The starting design was a 117-residue nanobody (VHH) that had no confidently predicted position on its target, a TIGR01741 family protein from Staphylococcus. All structures and binding outcomes described here were computed, not measured.

Target sequence: MTFEEKLSQMYNKIASEISGMIPVEWEQVFTIAYVTDQAGEVIFNYTKPGSDELNYYSDIPKDCNVSKDIFKNSWYKVYRMFEELRETFKEEELEPWTSCEFDFTRDGKLNVSFDYIDWVNSEFG

Starting design: QVQLQESGGGLVQAGGSLRLSCKASGISLRIFIVTWYRQAPGKERELVALIFPLGTTHTVDSVKGRFTISRDNVQNTVYLEMNNLKPEDTAVYYCNARSPTTRESYWGQGTQVTVSS

Computed backbone of the complex, before any changes:
Amino acid sequence: MTFEEKLSQMYNKIASEISGMIPVEWEQVFTIAYVTDQAGEVIFNYTKPGSDELNYYSDIPKDCNVSKDIFKNSWYKVYRMFEELRETFKEEELEPWTSCEFDFTRDGKLNVSFDYIDWVNSEFG
Amino acid sequence: QVQLQESGGGLVQAGGSLRLSCKASGISLRIFIVTWYRQAPGKERELVALIFPLGTTHTVDSVKGRFTISRDNVQNTVYLEMNNLKPEDTAVYYCNARSPTTRESYWGQGTQVTVSS
């Protein structure tokens, strides 16, 4: 399996898991994962069909009546998928990224980009 | 109109404690990455601690075990609890809130922390 084929499989799994955490109709999902050896976070926000208004992932338990424990467990699974994705770069002797933008649409379009800014030791903004 | 207001700074003896607050208006901190920075005279601003929307935190090694960042979504406030303070912790402490989606960021005016030996 080539590196690119492995990435494609990982991207599909990540998109599937994130979309499964959104229990309502959605059109676009905007995801950013921050991953280092020490800490990280995955943030994803979505739009509903016919609206550009952002709905925040952290509101899903309250707004959609989803158990906080179930949501957190699914969130950790997604975070570990991004950790695995970053580890794949290390295995290929590529510089490990520190953030990943991972945006996708309901009709299957996916945009992935990586950034190498040291957000642990640098200023945001 | 967005404002971040730091408070809780002051003069404290080495070994003492302070609790900084960063209270926001015009935005909800629960959906922002909130970061405490500090800047000592003549030095570059450095990250101290941050908290993500779901509550994951990071603190730098130099303050690990002494400083704790936390958030109160009801008060729309992020705290930096500073214990066992050392003279090297002397700095102006700034609060920053950054949207992970739009990358817009907001800064407070800073609060002075001075640790005497």

Residues are numbered sequentially along each chain, not by an antibody scheme. In each round, a script made substitutions in the working design, the best variant up to that point, and the result was compared with that design.

## Round 1: S99->D

Binder S99, in CDR3, had no assignable contacts because the starting pose was uncertain. With S99->D, the binder was predicted to be tighter, and it became the working design. A pose emerged, but D99 made no consistent target contact, so the contacts did not explain the gain.

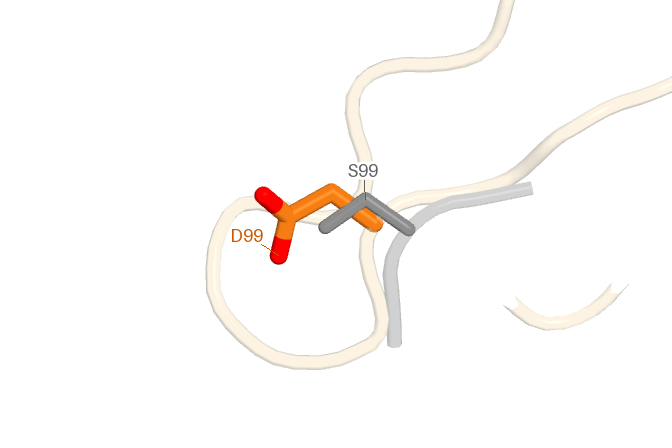
S99->D, with the old side chain gray and the new one orange; target residues, blue in the close-ups, are here too distant to be drawn. Throughout, dashed lines are the polar contacts of just the one model drawn; only those that persist from model to model count as bonds in the text.

## Round 2: F52->N

Binder F52, in CDR2, lay against target Y34, G40, E41 and W119. Following F52->N, the complex showed severely impaired predicted binding, and F52 was retained. The variant could not be placed reliably, probably because a small polar amide could not fill a site lined by aromatic rings.

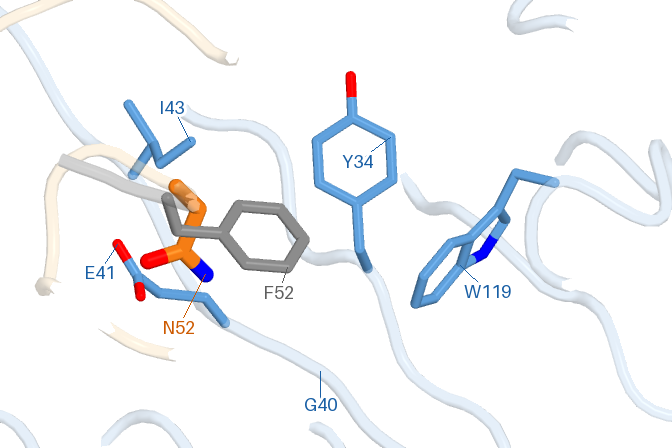
F52->N overlaid on the earlier pose, with target Y34, G40, E41, I43 and W119.

## Round 3: L54->I

Binder L54, in CDR2, made a backbone hydrogen bond to target E41 and nestled among E41, Y57, S58, F71 and W75. Modelled binding deteriorated with L54->I, which was discarded. No dependable pose remained. Isoleucine is as hydrophobic as leucine but branches nearer the backbone, suggesting that shape mattered in this pocket.

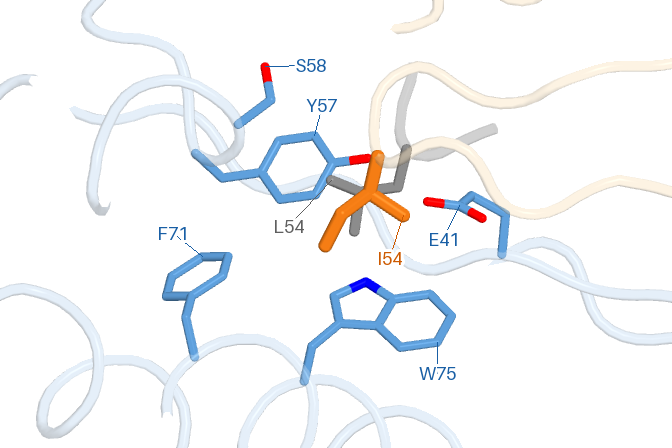
L54->I with target E41, Y57, S58, F71 and W75.

## Round 4: T56->K

Binder T56, in CDR2, hydrogen-bonded to target E41 through both backbone and side chain. It seemed that T56->K left predicted affinity far lower, so T56 stayed. The pose became uncertain. Although lysine complements glutamate in charge, it probably could not reproduce the short-range geometry of the threonine hydroxyl.

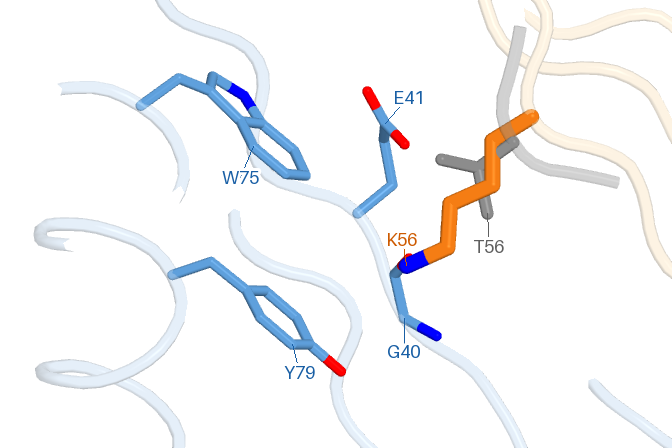
T56->K with target G40, E41, W75 and Y79.

## Round 5: P53->N

Binder P53, in CDR2, rested on target I43 and Y57. The P53->N variant was predicted to be much looser than the working design and was dropped. It had no well-defined pose. Proline may have supplied both a nonpolar surface and a backbone restraint that positioned its neighbours.

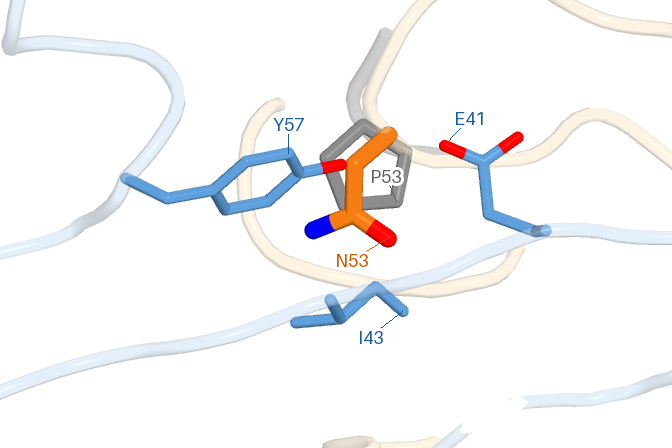
P53->N with target E41, I43 and Y57.

## Round 6: I31->H and R98->M

Binder I31, in CDR1, touched target Y56, while binder R98, in CDR3, lay against target F124. Following I31->H and R98->M, the complex showed improved predicted binding, and both were carried forward. Each new residue kept the same partner, and binder L47 gained contact with target S122. Histidine may have suited the tyrosine, or uncharged methionine the phenylalanine, but their contributions could not be separated.

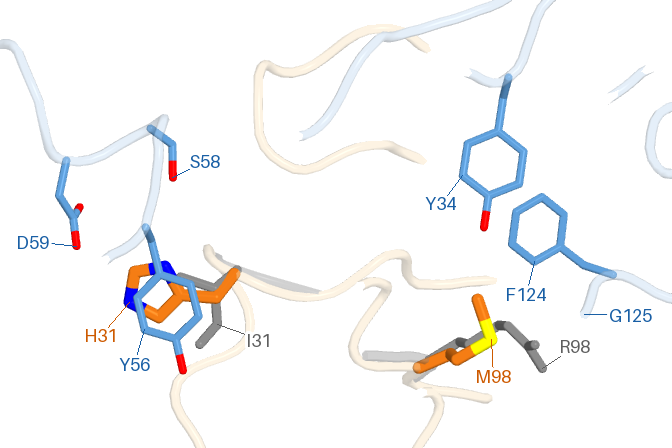
I31->H and R98->M with target Y34, Y56, S58, D59, F124 and G125.

## Round 7: S28->T

Binder S28, in CDR1, had no persistent contact with the target. Computed binding held steady with S28->T, which was not adopted. T28 likewise had no partner, consistent with a tolerant position outside the interface. A hydrogen bond appeared between binder H31 and target D59 without evident benefit.

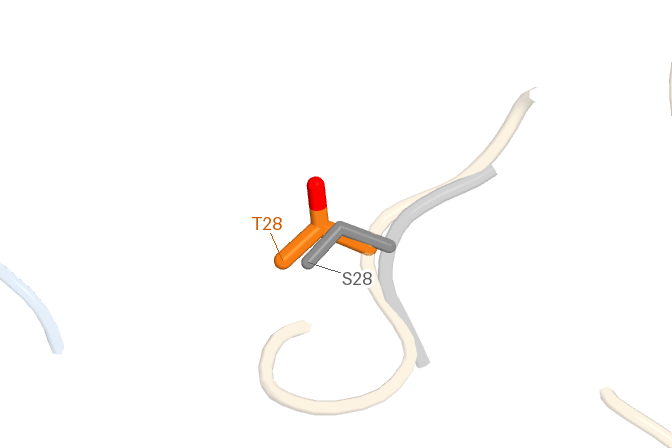
S28->T, with no target residue near enough to be drawn.

## Round 8: L54->I

L54->I was tried in the updated working design, where binder L54 still contacted target E41, Y57, S58, F71 and W75. It appeared to leave predicted affinity far lower, and leucine was kept. I54 preserved the backbone bond to E41 but no longer reached S58 or F71. Binder W107 gained target E123, whereas binder L47 lost target S122, binder T101 lost target F30, and binder T56 lost its backbone bond to E41. A poorer fit in the pocket may have unsettled the wider interface.

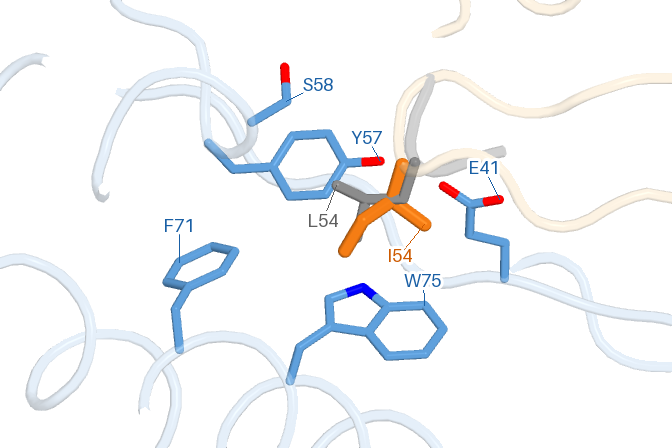
L54->I beside target E41, Y57, S58, F71 and W75.

## Round 9: T101->S

Binder T101, in CDR3, touched the target's F30 and L54 and hydrogen-bonded to its N45. With T101->S, predicted binding was on par with the working design, which stayed unchanged. S101 kept these contacts, suggesting that the hydroxyl mattered more than the methyl group. The pose shifted: binder H58 gained contact with target W119 and binder R103 with target T31 and E101, while binder I33 lost target F124 and binder Y37 lost target E123 and F124.

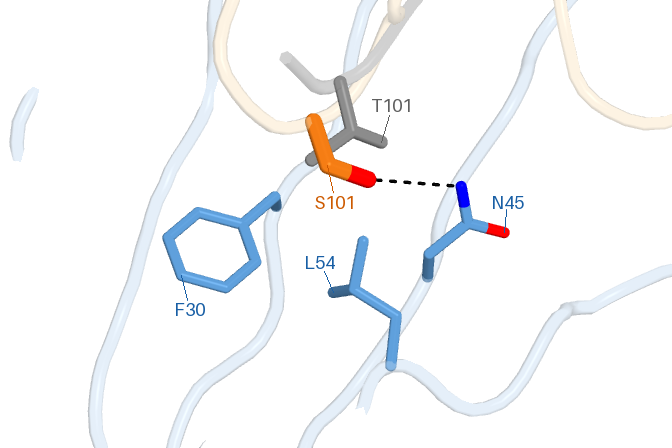
T101->S with target F30, N45 and L54.

## Round 10: R103->K

Binder R103, in CDR3, formed a salt bridge with target E101. Following R103->K, the modelled complex showed improved binding, and the variant became the working design. K103 made the same bridge. Its smaller charged group may have fitted more easily, although the contacts did not reveal why it was preferred.

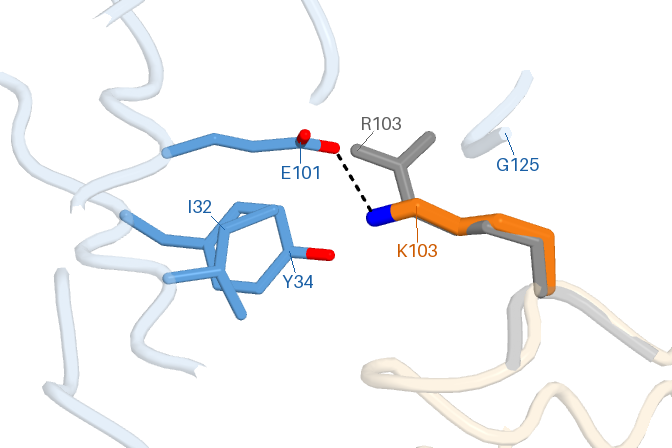
R103->K with target I32, Y34, E101 and G125.

## Round 11: I33->L and P100->F

Binder I33, in CDR1, contacted target Y34, I43 and F124, and binder P100, in CDR3, also met I43. Predicted binding deteriorated sharply with I33->L and P100->F, and neither was kept. L33 had no stable contact, while F100 reached target I32 and I43. Binder D99 gained a hydrogen bond to target Y56, but binder H58 lost its bond to the backbone of target V120. Lost packing at position 33, lost proline rigidity, or both could have been responsible.

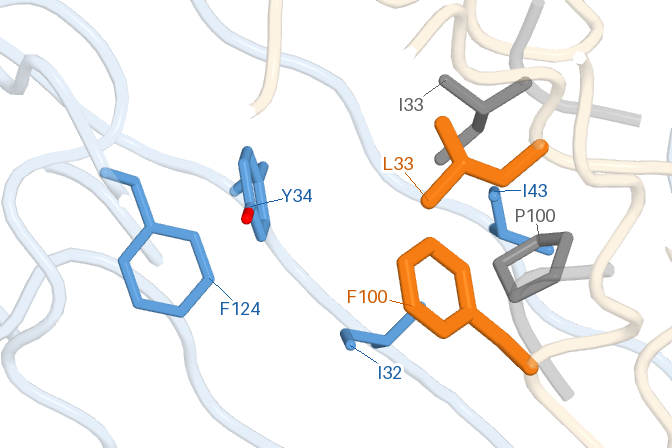
I33->L and P100->F with target I32, Y34, I43 and F124.

## Round 12: G55->R

Binder G55, in CDR2, only grazed target E41. It seemed that G55->R left computed affinity higher, and the substitution was carried forward. R55 also made only marginal contact with E41. Longer-range attraction to the acidic target was plausible, but no new direct interaction accounted for the gain.

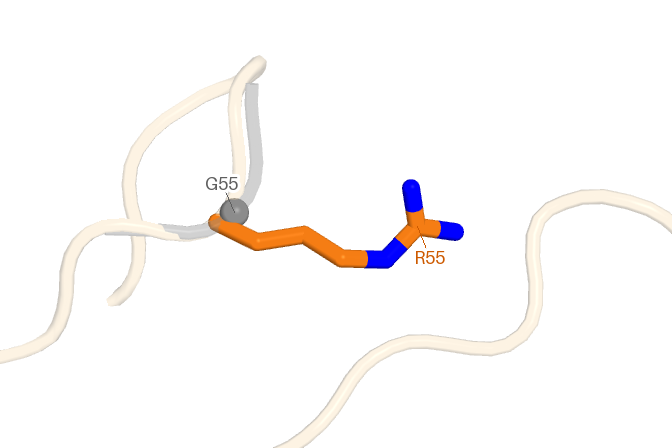
G55->R, with no target residue close enough to be shown.

## Round 13: P53->I and T101->L

Binder P53 touched target I43, and binder T101 engaged target F30, N45 and L54. With P53->I and T101->L, the binder was expected to be far looser, and the pair was rejected. I53 contacted target I43 and Y57 and made a backbone hydrogen bond to E41. L101 spread over target F30, T31, I32, I43, F44 and N45, without the hydrogen bond to N45. Binder T56 lost its backbone bond to E41, and binder H58 lost target A39. The added packing apparently did not offset lost polar bonds or altered loop shape, though neither substitution could be blamed alone.

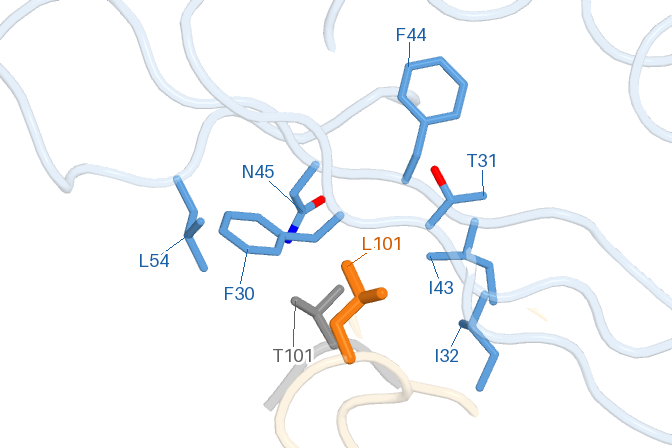
T101->L with target F30, T31, I32, I43, F44, N45 and L54.

## Round 14: F52->H

Binder F52 still sat among target Y34, G40, E41 and W119. Following F52->H, the complex showed greatly impaired predicted binding, so phenylalanine remained. As with asparagine, no reliable pose was found. A ring alone was apparently insufficient, and the site seemed to prefer a larger, nonpolar one.

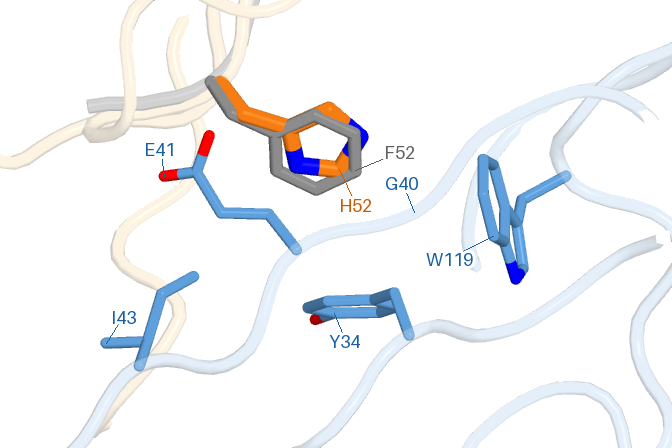
F52->H overlaid on the earlier pose, with target Y34, G40, E41, I43 and W119.

## Round 15: H31->L

Binder H31 lay against target Y56. Modelled binding deteriorated markedly with H31->L, which was not retained. L31 still touched Y56, but binder T101 lost its packing against target F30 and L54. A flat, polar ring may have suited this site better than an aliphatic chain, in keeping with the earlier replacement of isoleucine.

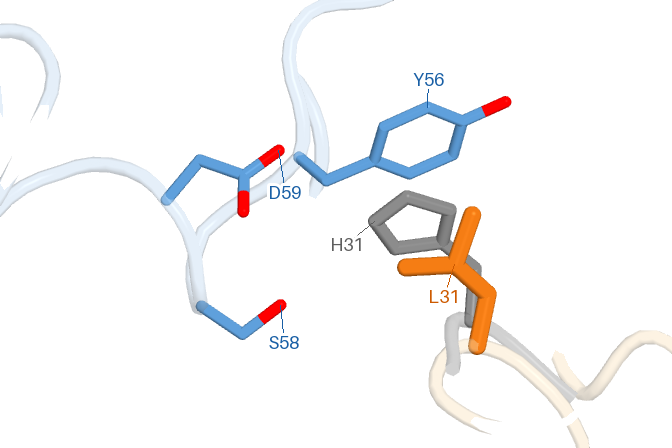
H31->L with target Y56, S58 and D59.

## Round 16: P53->Y and T101->L

Binder P53 rested on target I43, while binder T101 touched target F30 and L54 and bonded to N45. Together, P53->Y and T101->L appeared to leave predicted affinity much lower, and both were discarded. The variant could not be positioned with confidence. Bulkier residues may have crowded these sites, but neither substitution was tested alone.

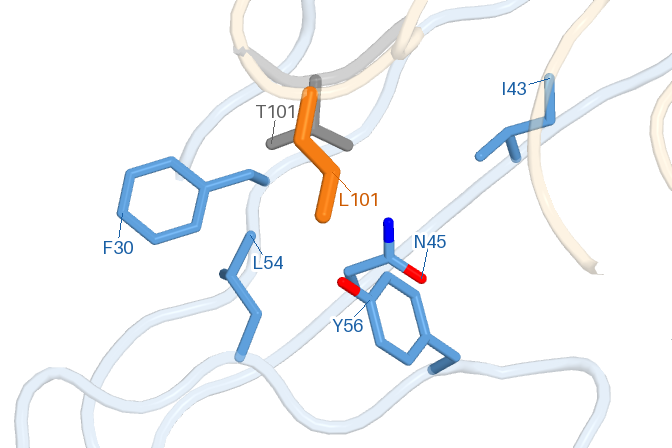
T101->L overlaid on the earlier pose, with target F30, I43, N45, L54 and Y56.

## Round 17: L50->V

Binder L50, in CDR2, spanned target W119 and F124. The L50->V variant was predicted to be looser than the working design and was set aside. V50 reached only F124. Binder I33, L47 and F52 gained target I43, S122 and F124, respectively, but F52 lost target G40, and binder L54 lost its bond and packing with target E41. Valine was probably too short to bridge the rings and keep CDR2 seated.

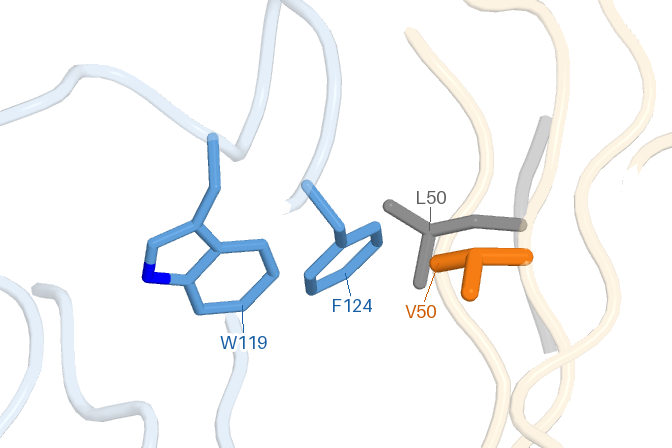
L50->V with target W119 and F124.

## Round 18: M98->Y

Binder M98, in CDR3, lay against target F124. Following M98->Y, the complex showed improved computed binding, and the substitution was kept. Y98 retained F124, perhaps benefiting from contact between aromatic rings. Binder H31 gained a hydrogen bond to target D59, binder I33 gained target I43, and binder P53 exchanged I43 for target Y57. Binder T56 lost its backbone bond to target E41, which was therefore apparently dispensable here.

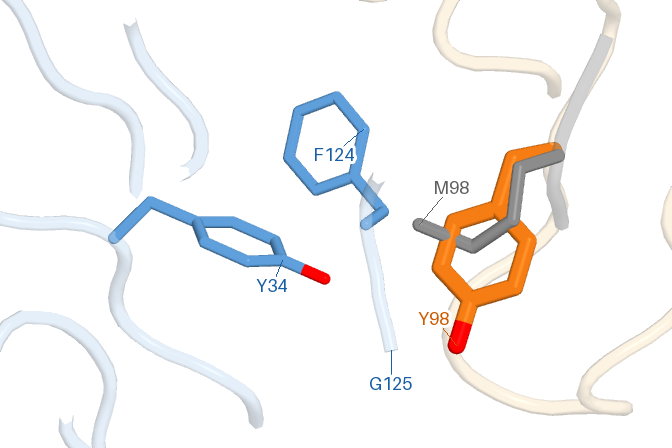
M98->Y with target Y34, F124 and G125.

## The final design

The best design overall came from round 18: QVQLQESGGGLVQAGGSLRLSCKASGISLRHFIVTWYRQAPGKERELVALIFPLRTTHTVDSVKGRFTISRDNVQNTVYLEMNNLKPEDTAVYYCNAYDPTTKESYWGQGTQVTVSS

It differed from the start by I31->H, G55->R, R98->Y, S99->D and R103->K. Its predicted binding was far better, and its interface was modelled with confidence.

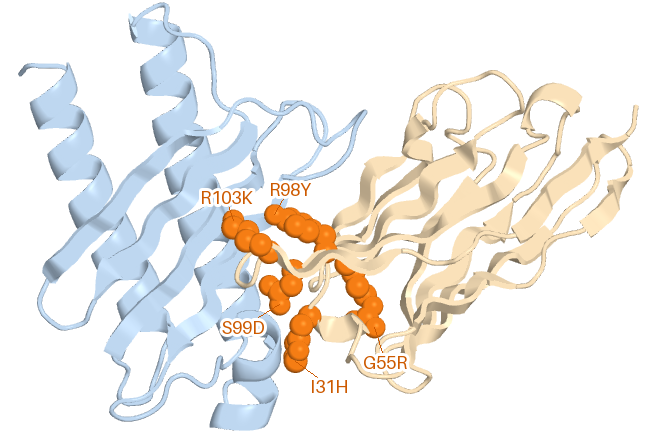
The final complex, with the target pale blue, the binder pale orange and side chains that differ from the start as orange spheres.

## What the predictions favored

The predictions favored a closely fitted CDR2. Binder F52 supplied a nonpolar ring against target Y34 and W119, and binder L54 filled the pocket bounded by target Y57, F71 and W75. Between them, proline was preferred at position 53. Binder L50 had the reach to span target W119 and F124, and binder T56 offered a short hydroxyl side chain to target E41.

Elsewhere, the favored binder residues were histidine at 31 against target Y56 and D59, tyrosine at 98 against target F124, threonine or serine at 101 for target N45, and lysine at 103 opposite target E101. Binder D99, which in the final model hydrogen-bonded to target Y56, and binder R55 were also favored, for less clear reasons. Salt bridges from binder R30 to target D59 and from framework R45 to target E123 were present but untested, as was framework packing along target V120 to E123.

The predictions argued against smaller polar residues at binder position 52, isoleucine at 54, valine at 50, asparagine at 53, lysine at 56 and leucine at 31. Enlarging 53 and 101 together, or pairing I33->L with P100->F, was also disfavored. Overall, they favored preserving the exact shapes of the nonpolar CDR2 residues while refining the aromatic and charged side chains around them.